# Minibinder variants against a VapC45 PIN like domain-containing protein

The target is a VapC45 PIN like domain-containing protein from Burkholderiales.

Target sequence: MRFLFDANLPPDLAHAIRELCTSEPGVDEVIHLSDKFPRSTPDLAWIPALGQGWYIISIDKFAKSRGQEREALRREGHTVYVLDPQWSKHPFWLKSSRLVLWWPQVLEHARLTAGGGFRIPWQHTSSKKFQGL

Starting binder sequence: MEEYLQAKRMHRVFGEQMGKLAHIAKHSKDPNVRLMSAGLYKHLKALKAEIKPFVKELKKEVERALQ

The two are predicted to dock like this:
């Protein structure tokens, strides 16, 4: 599995999660968007340039199922996990630590999933299912 | 019962992630990742402490229901 954190998430968080994954089987890459593309790269440019079958972690983007960006993600066979709007209301450290808490469940879901869009709720649960976008 | 099992799994995930973050905070070759991991550890520790009494209360309720 190859994971990309979008531009609205911190690079250092993505890189810390990358190191969390060194012992995780089946995780091949964990990158931030800025690791491969300039920060200002439009979504419609990097999505087809990334390669197929990536797992995208996003905040504030891609939630609308009919957007051009969502269609581009679908065409490339990407799976997207979108942090729901409640996440943007919380401070940096609280958001970042809660994502680390969700991360094992995101990995478990990703291992069984190829394509589609899913919402990560702010309220942490042990549920094995994420709601679709 | 399901609420207790959910809370217990969640509390266990805190411990597992904190252990990994503590190692990264000490051993990562990237100083920015060391700082990030230390901050994440600290905040997860505080969150874990907040839920611990809730998990204990749910356990007592399950144990009463089984008597």
């Amino acid at each position: 599995m190859r994971f990309l954190f979008d531009a609205n998430l911190p690079p250092d968080l993505a890189h810390a999660i990358r190191e969390l994954c060194t012992s995780e089987p089946g995780v091949d890459e964990v990158i931030h968007l800025s690791d491969k593309f300039p920060r200002s790269t439009p979504d419609l440019a990097w999505i087809p340039a990334l390669g197929q079958g990536w797992y995208i972690i996003s905040i504030d983007k891609f939630a609308k199922s009919r957007g051009q960006e969502r269609e581009a993600l679908r065409r490339e066979g990407h799976t997207v996990y979108v942090l729901d709007p409640q996440w943007s209301k919380h401070p940096f450290w609280l958001k970042s630590s809660r994502l680390v808490l969700w991360w094992p469940q995101v990995l478990e879901h990703a291992r069984l999933t190829a394509g589609g869009g899913f919402r990560i709720p702010w309220q942490h649960t042990s549920s094995k299912k994420f709601q679709g976008l | 019962m399901e609420e207790y099992l959910q809370a217990k799994r969640m509390h266990r995930v805190f411990g597992e992630q904190m252990g990994k973050l503590a190692h990264i905070a000490k051993h990562s070759k990237d100083p920015n990742v060391r700082l990030m991991s230390a901050g994440l550890y600290k905040h997860l520790k505080a969150l874990k402490a907040e839920i611990k009494p809730f998990v204990k209360e749910l356990k007592k309720e399950v144990e009463r229901a089984l008597q």

All structures and binding outcomes described here are computed, not measured.

## Trial 1: H43L

With H43L in helix 2, the binder is predicted to bind far more weakly than the starting design, which remains the parent. His43 rests against the target's Trp93, whereas the leucine variant cannot be placed reliably. A flat, polar ring may suit this tryptophan better than a branched aliphatic group.

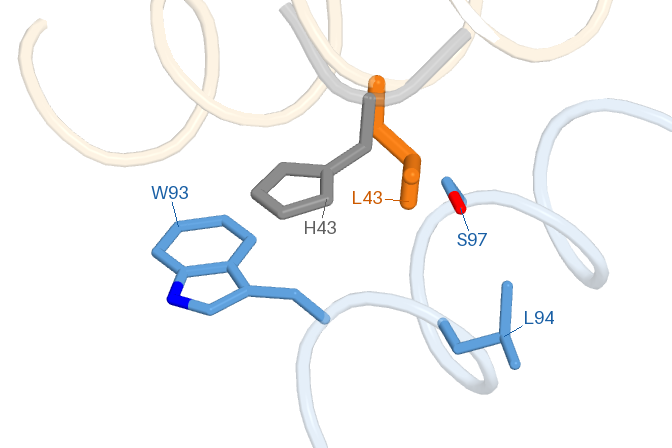
H43L overlaid on the parent's pose, with the old side chain in gray, the new one in orange and target residues Trp93, Leu94 and Ser97 in blue. Only one of the repeated predictions is pictured each time, with dashes for its possible hydrogen bonds; the text goes by what most predictions agree on, which may be fewer bonds.

## Trial 2: F54E

The helix 2 replacement F54E ranks higher and becomes the parent. Neither side chain keeps a consistent contact with the target in this comparison, so contacts do not explain the gain. One possibility is that a polar residue tolerates solvent exposure here better than phenylalanine.

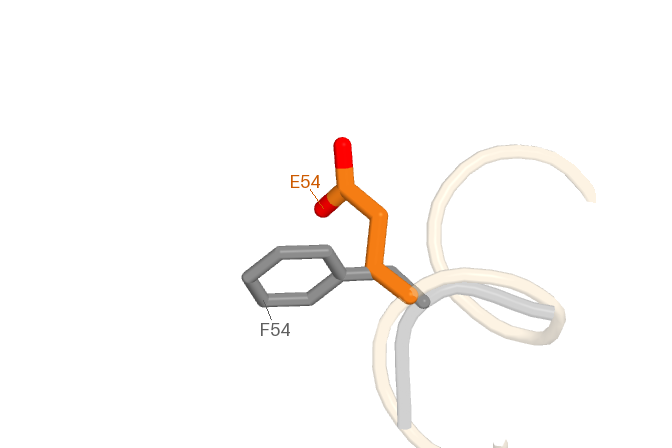
F54E, with no target residue near enough to show.

## Trial 3: L35V

Predicted affinity is about unchanged by L35V in helix 2, and the parent is kept. Leucine and valine both only graze the target's Trp93, so the shorter side chain probably has little to lose.

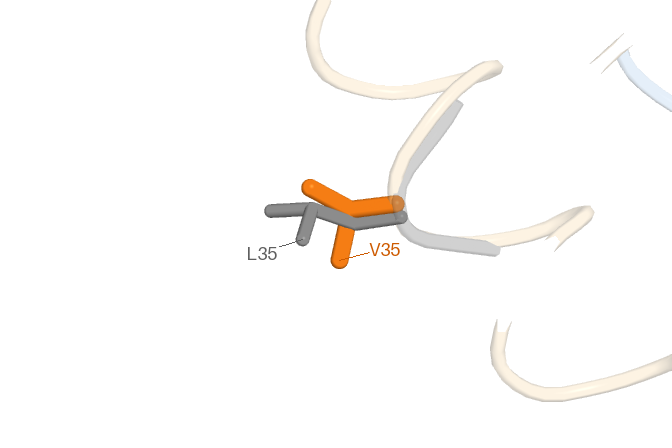
L35V, with no target residue in drawing range.

## Trial 4: I24Y

I24Y, in helix 1, is predicted to impair binding severely and is dropped. Ile24 sits against the target's Glu19 and Leu20; with tyrosine, no dependable binding arrangement emerges. The aromatic ring may be too large for that space.

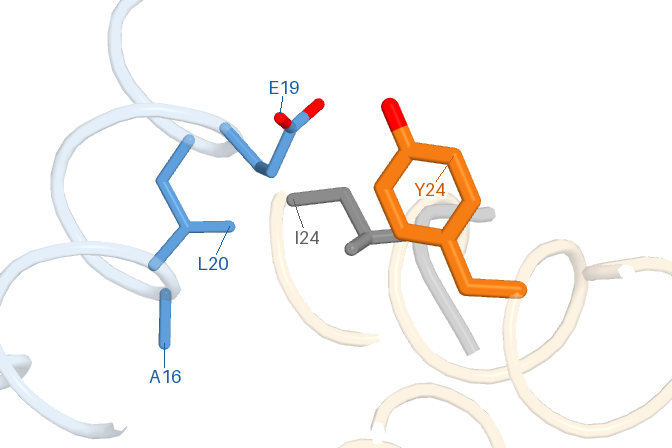
I24Y beside target residues Ala16, Glu19 and Leu20.

## Trial 5: Q17N

The Q17N variant is predicted to bind more tightly and is the new parent. In helix 1, Gln17 hydrogen-bonds to the backbone of target Val100 and touches Val100 and Pro104, while the shorter Asn17 lies against target Leu20.

Elsewhere, binder Gln6 gains target Lys128, binder Met10 trades target His124 for Gln105 and Ser126, and binder Leu40 loses target Trp93. The benefit may come from this wider resettling of the interface.

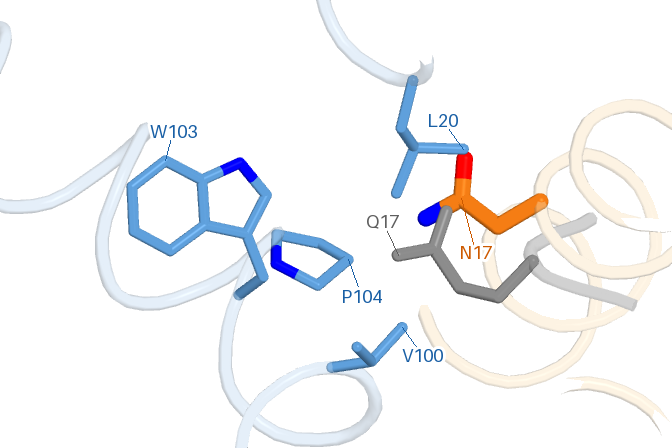
Q17N with target residues Leu20, Val100, Trp103 and Pro104.

## Trial 6: L35P

L35P ranks about level with the parent and is not carried forward. Proline, like leucine, only brushes the target's Trp93, and binder Met36 loses its contact with target Ala16. Proline often disrupts helices, but no clear cost appears at this spot in helix 2.

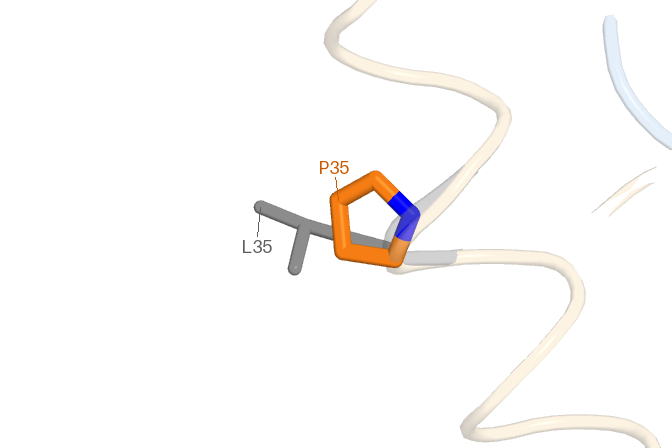
L35P, with no target residue close enough to appear.

## Trial 7: R9H

R9H in helix 1 makes little difference to predicted binding, so Arg9 stays. Its salt bridge to the target's Glu108 gives way to a hydrogen bond from histidine to the same residue. A polar link appears sufficient here.

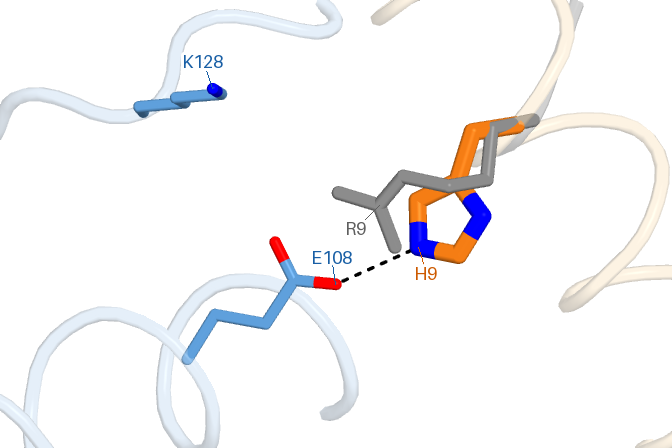
R9H near target residues Glu108 and Lys128.

## Trial 8: K20A

Predicted affinity falls sharply with K20A in helix 1, and the parent stands. Lys20 lies along the target's Leu20 and hydrogen-bonds to its Ser23. Alanine loses that bond and hardly reaches the leucine, while binder Met36 loses target Ala16. Both the length and the polar tip of lysine plausibly matter.

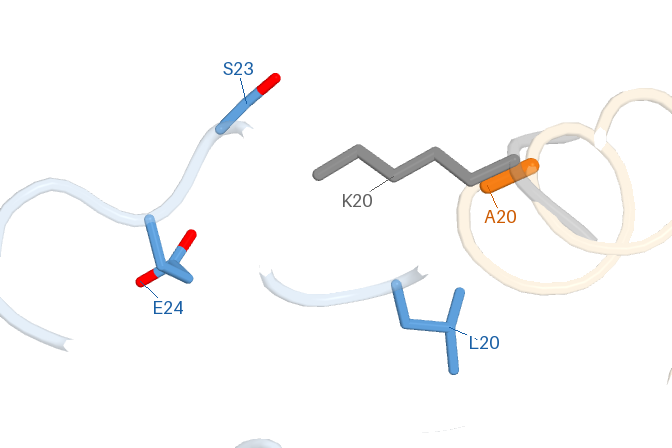
K20A facing target residues Leu20, Ser23 and Glu24.

## Trial 9: E54S

E54S leaves the ranking essentially unchanged, and Glu54 is retained. In the current parent, Glu54 hydrogen-bonds to the backbone and side chain of target Ser126, whereas serine makes no lasting contact. Those bonds seem dispensable, which suggests that F54E helps mainly by removing phenylalanine.

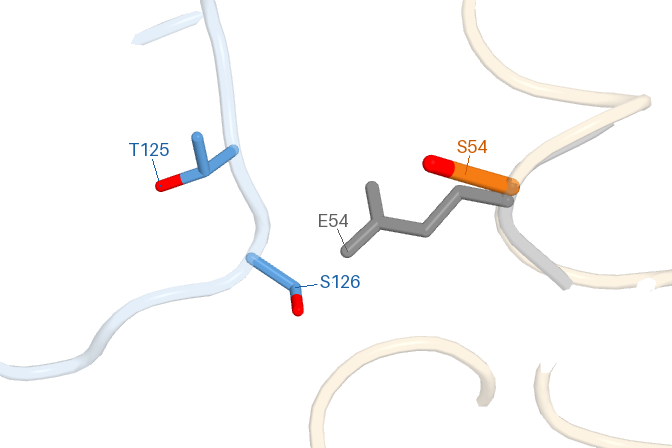
E54S with target residues Thr125 and Ser126.

## Trial 10: L40F

L40F in helix 2 ranks far lower and is set aside. Leu40 nestles among the target's Leu13, Ser96, Ser97 and Val100, but the phenylalanine variant has no well-defined position on the target. This snug site probably lacks room for the ring.

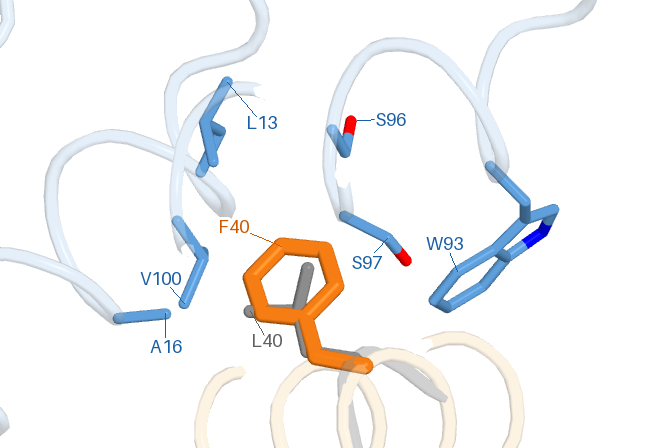
L40F among target residues Leu13, Ala16, Trp93, Ser96, Ser97 and Val100.

## Trial 11: E3R

The charge reversal E3R is predicted to leave binding about the same and is not adopted. Near the start of helix 1, either side chain only skims the target's Ser126, which may be why its charge matters so little.

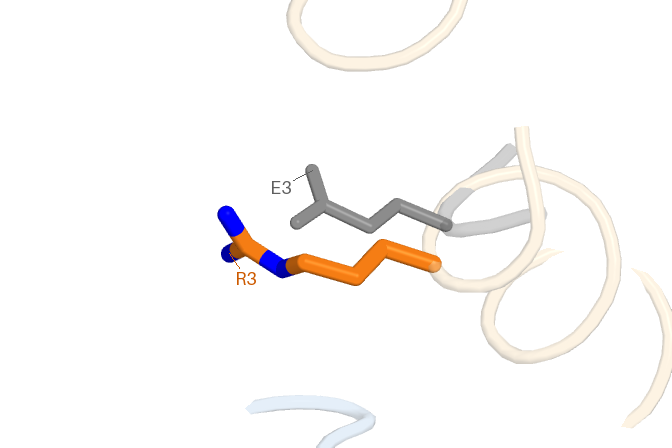
E3R, with no target residue near enough to draw.

## Trial 12: K20L

With K20L, the binder is predicted to bind much more weakly, so lysine stays. Lys20 contacts the target's Leu20 and Ser23, while the variant yields no reliable complex. Together with K20A, this suggests that a nonpolar side chain cannot stand in for lysine's reach and charged amino group.

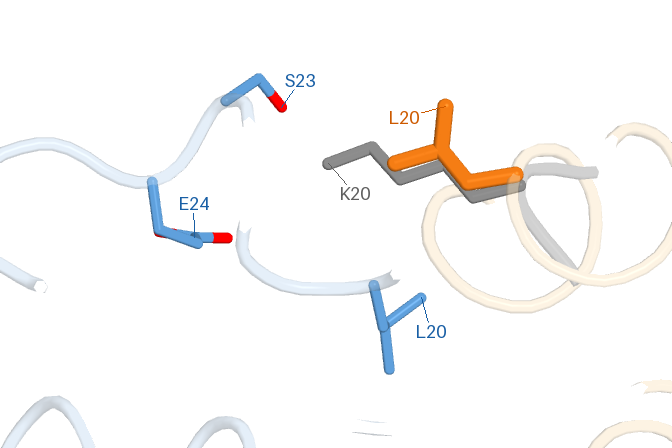
K20L overlaid on the parent's pose, beside target residues Leu20, Ser23 and Glu24.

## Trial 13: Q6N

Predicted affinity holds roughly steady with Q6N in helix 1, and the parent is unchanged. Asn6 keeps the hydrogen bond to the backbone of target Ser126 and the contact with target Lys128, losing only the packing against Ser126. Either amide seems to serve.

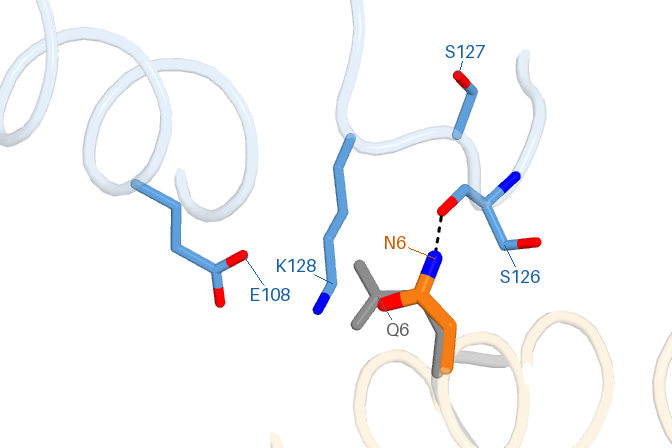
Q6N near target residues Glu108, Ser126, Ser127 and Lys128.

## Trial 14: L40E

L40E is predicted to impair binding greatly and is discarded. Leucine fits against the target's Leu13, Ser96, Ser97 and Val100, but with glutamate the binder's placement becomes uncertain. Burying a charge beside the nonpolar members of that group is likely to be costly.

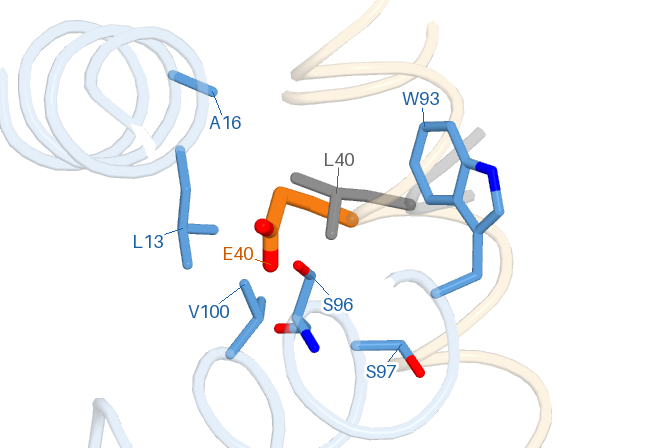
L40E overlaid on the parent's pose, among target residues including Leu13, Ser96, Ser97 and Val100.

## Trial 15: M36Y

M36Y in helix 2 ranks lower, and Met36 is kept. Methionine touches the target's Asp12, Leu13, Ala16, Phe92 and Trp93. Tyrosine loses Ala16 but adds packing and a hydrogen bond with target Ser96, and binder Leu40 regains Trp93. New contacts are thus no guarantee of a gain; flexible methionine may follow this surface better than a rigid ring.

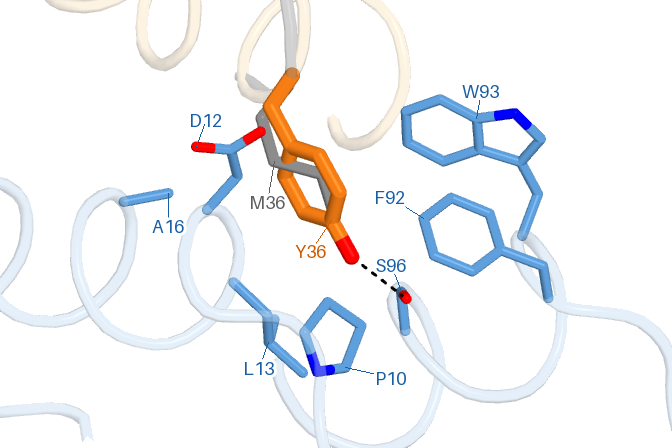
M36Y with target residues including Asp12, Leu13, Ala16, Phe92, Trp93 and Ser96.

## Trial 16: L40S

Predicted affinity falls steeply with L40S, leaving the parent in place. The variant finds no dependable fit on the target. Serine is probably too small and polar to fill leucine's place between target Leu13 and Val100.

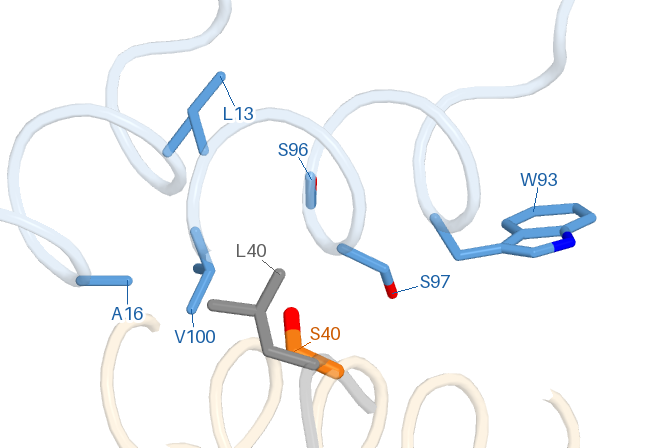
L40S overlaid on the parent's pose, with target residues including Leu13, Trp93 and Val100.

## Trial 17: F14A

F14A in helix 1 is predicted to improve binding and is carried forward. Phe14 presses against the target's Leu101, which alanine scarcely reaches. Binder Glu2 now touches and hydrogen-bonds to target Ser127, and binder Gln6 bonds to the backbone of target His124 while losing Lys128. Binder Met10 loses target Gln105 and Ser126. Removing the bulky ring may let helix 1 settle more favorably against the target's loop.

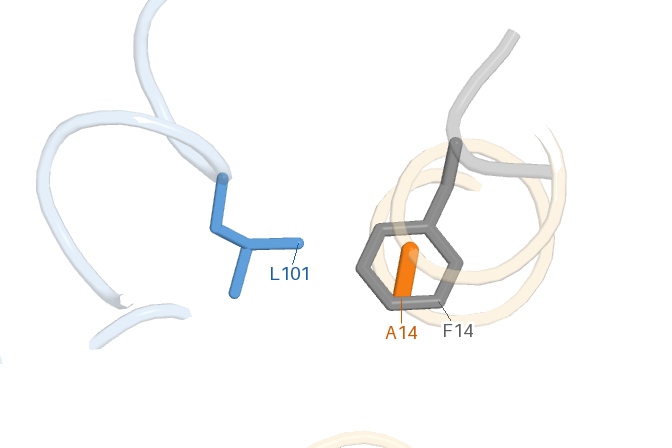
F14A next to target residue Leu101.

## Trial 18: L44I

L44I in helix 2 ranks about the same as the parent and is not retained. Leu44 contacts the target's Leu101, and isoleucine also reaches its Ser97 and Val100. Binder Gln6 gains target Trp102, while binder Leu47 loses target Arg98. Either aliphatic shape appears acceptable.

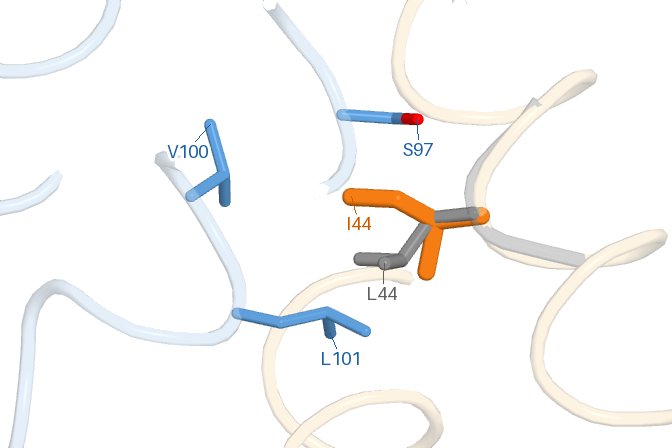
L44I with target residues Ser97, Val100 and Leu101.

## Final design

The best design of the series carries F14A/Q17N/F54E and ranks far higher than the start.

Final binder sequence: MEEYLQAKRMHRVAGENMGKLAHIAKHSKDPNVRLMSAGLYKHLKALKAEIKPEVKELKKEVERALQ

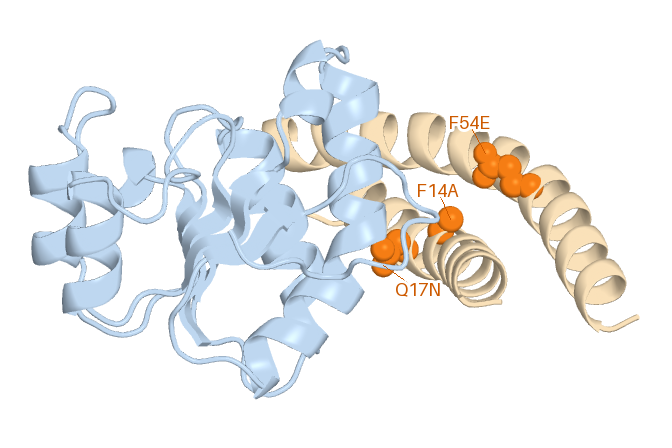
The whole final complex, with the target in pale blue, the binder in pale orange and the side chains of F14A/Q17N/F54E as orange spheres.

## What this target wants from a binder

The predictions favor closely fitting nonpolar side chains against the target's helices. Binder position 40 needs leucine among the residues tried, with aromatic, charged and small polar replacements all ranking far lower. Binder Ile24, over target Glu19 and Leu20, and binder Met36, beside target Phe92 and Trp93, are both preferred to tyrosine.

Two polar binder residues are also favored: His43 against target Trp93, and Lys20, which lies on target Leu20 and forms a salt bridge with target Glu24 in the final model. Leucine at either position, or alanine at 20, carries a large predicted cost.

Elsewhere on the binder, less bulk is favored: alanine over phenylalanine at 14, a polar residue over phenylalanine at 54, and asparagine over glutamine at 17. In the final model, Asn17 makes the same hydrogen bond to the backbone of target Val100 as the starting glutamine.

Binder positions 3, 6, 9, 35 and 44 tolerate the replacements tried. Overall, the predictions favor keeping Lys20, Ile24, Met36, Leu40 and His43, and avoiding large aromatic rings at positions 14, 24, 36, 40 and 54.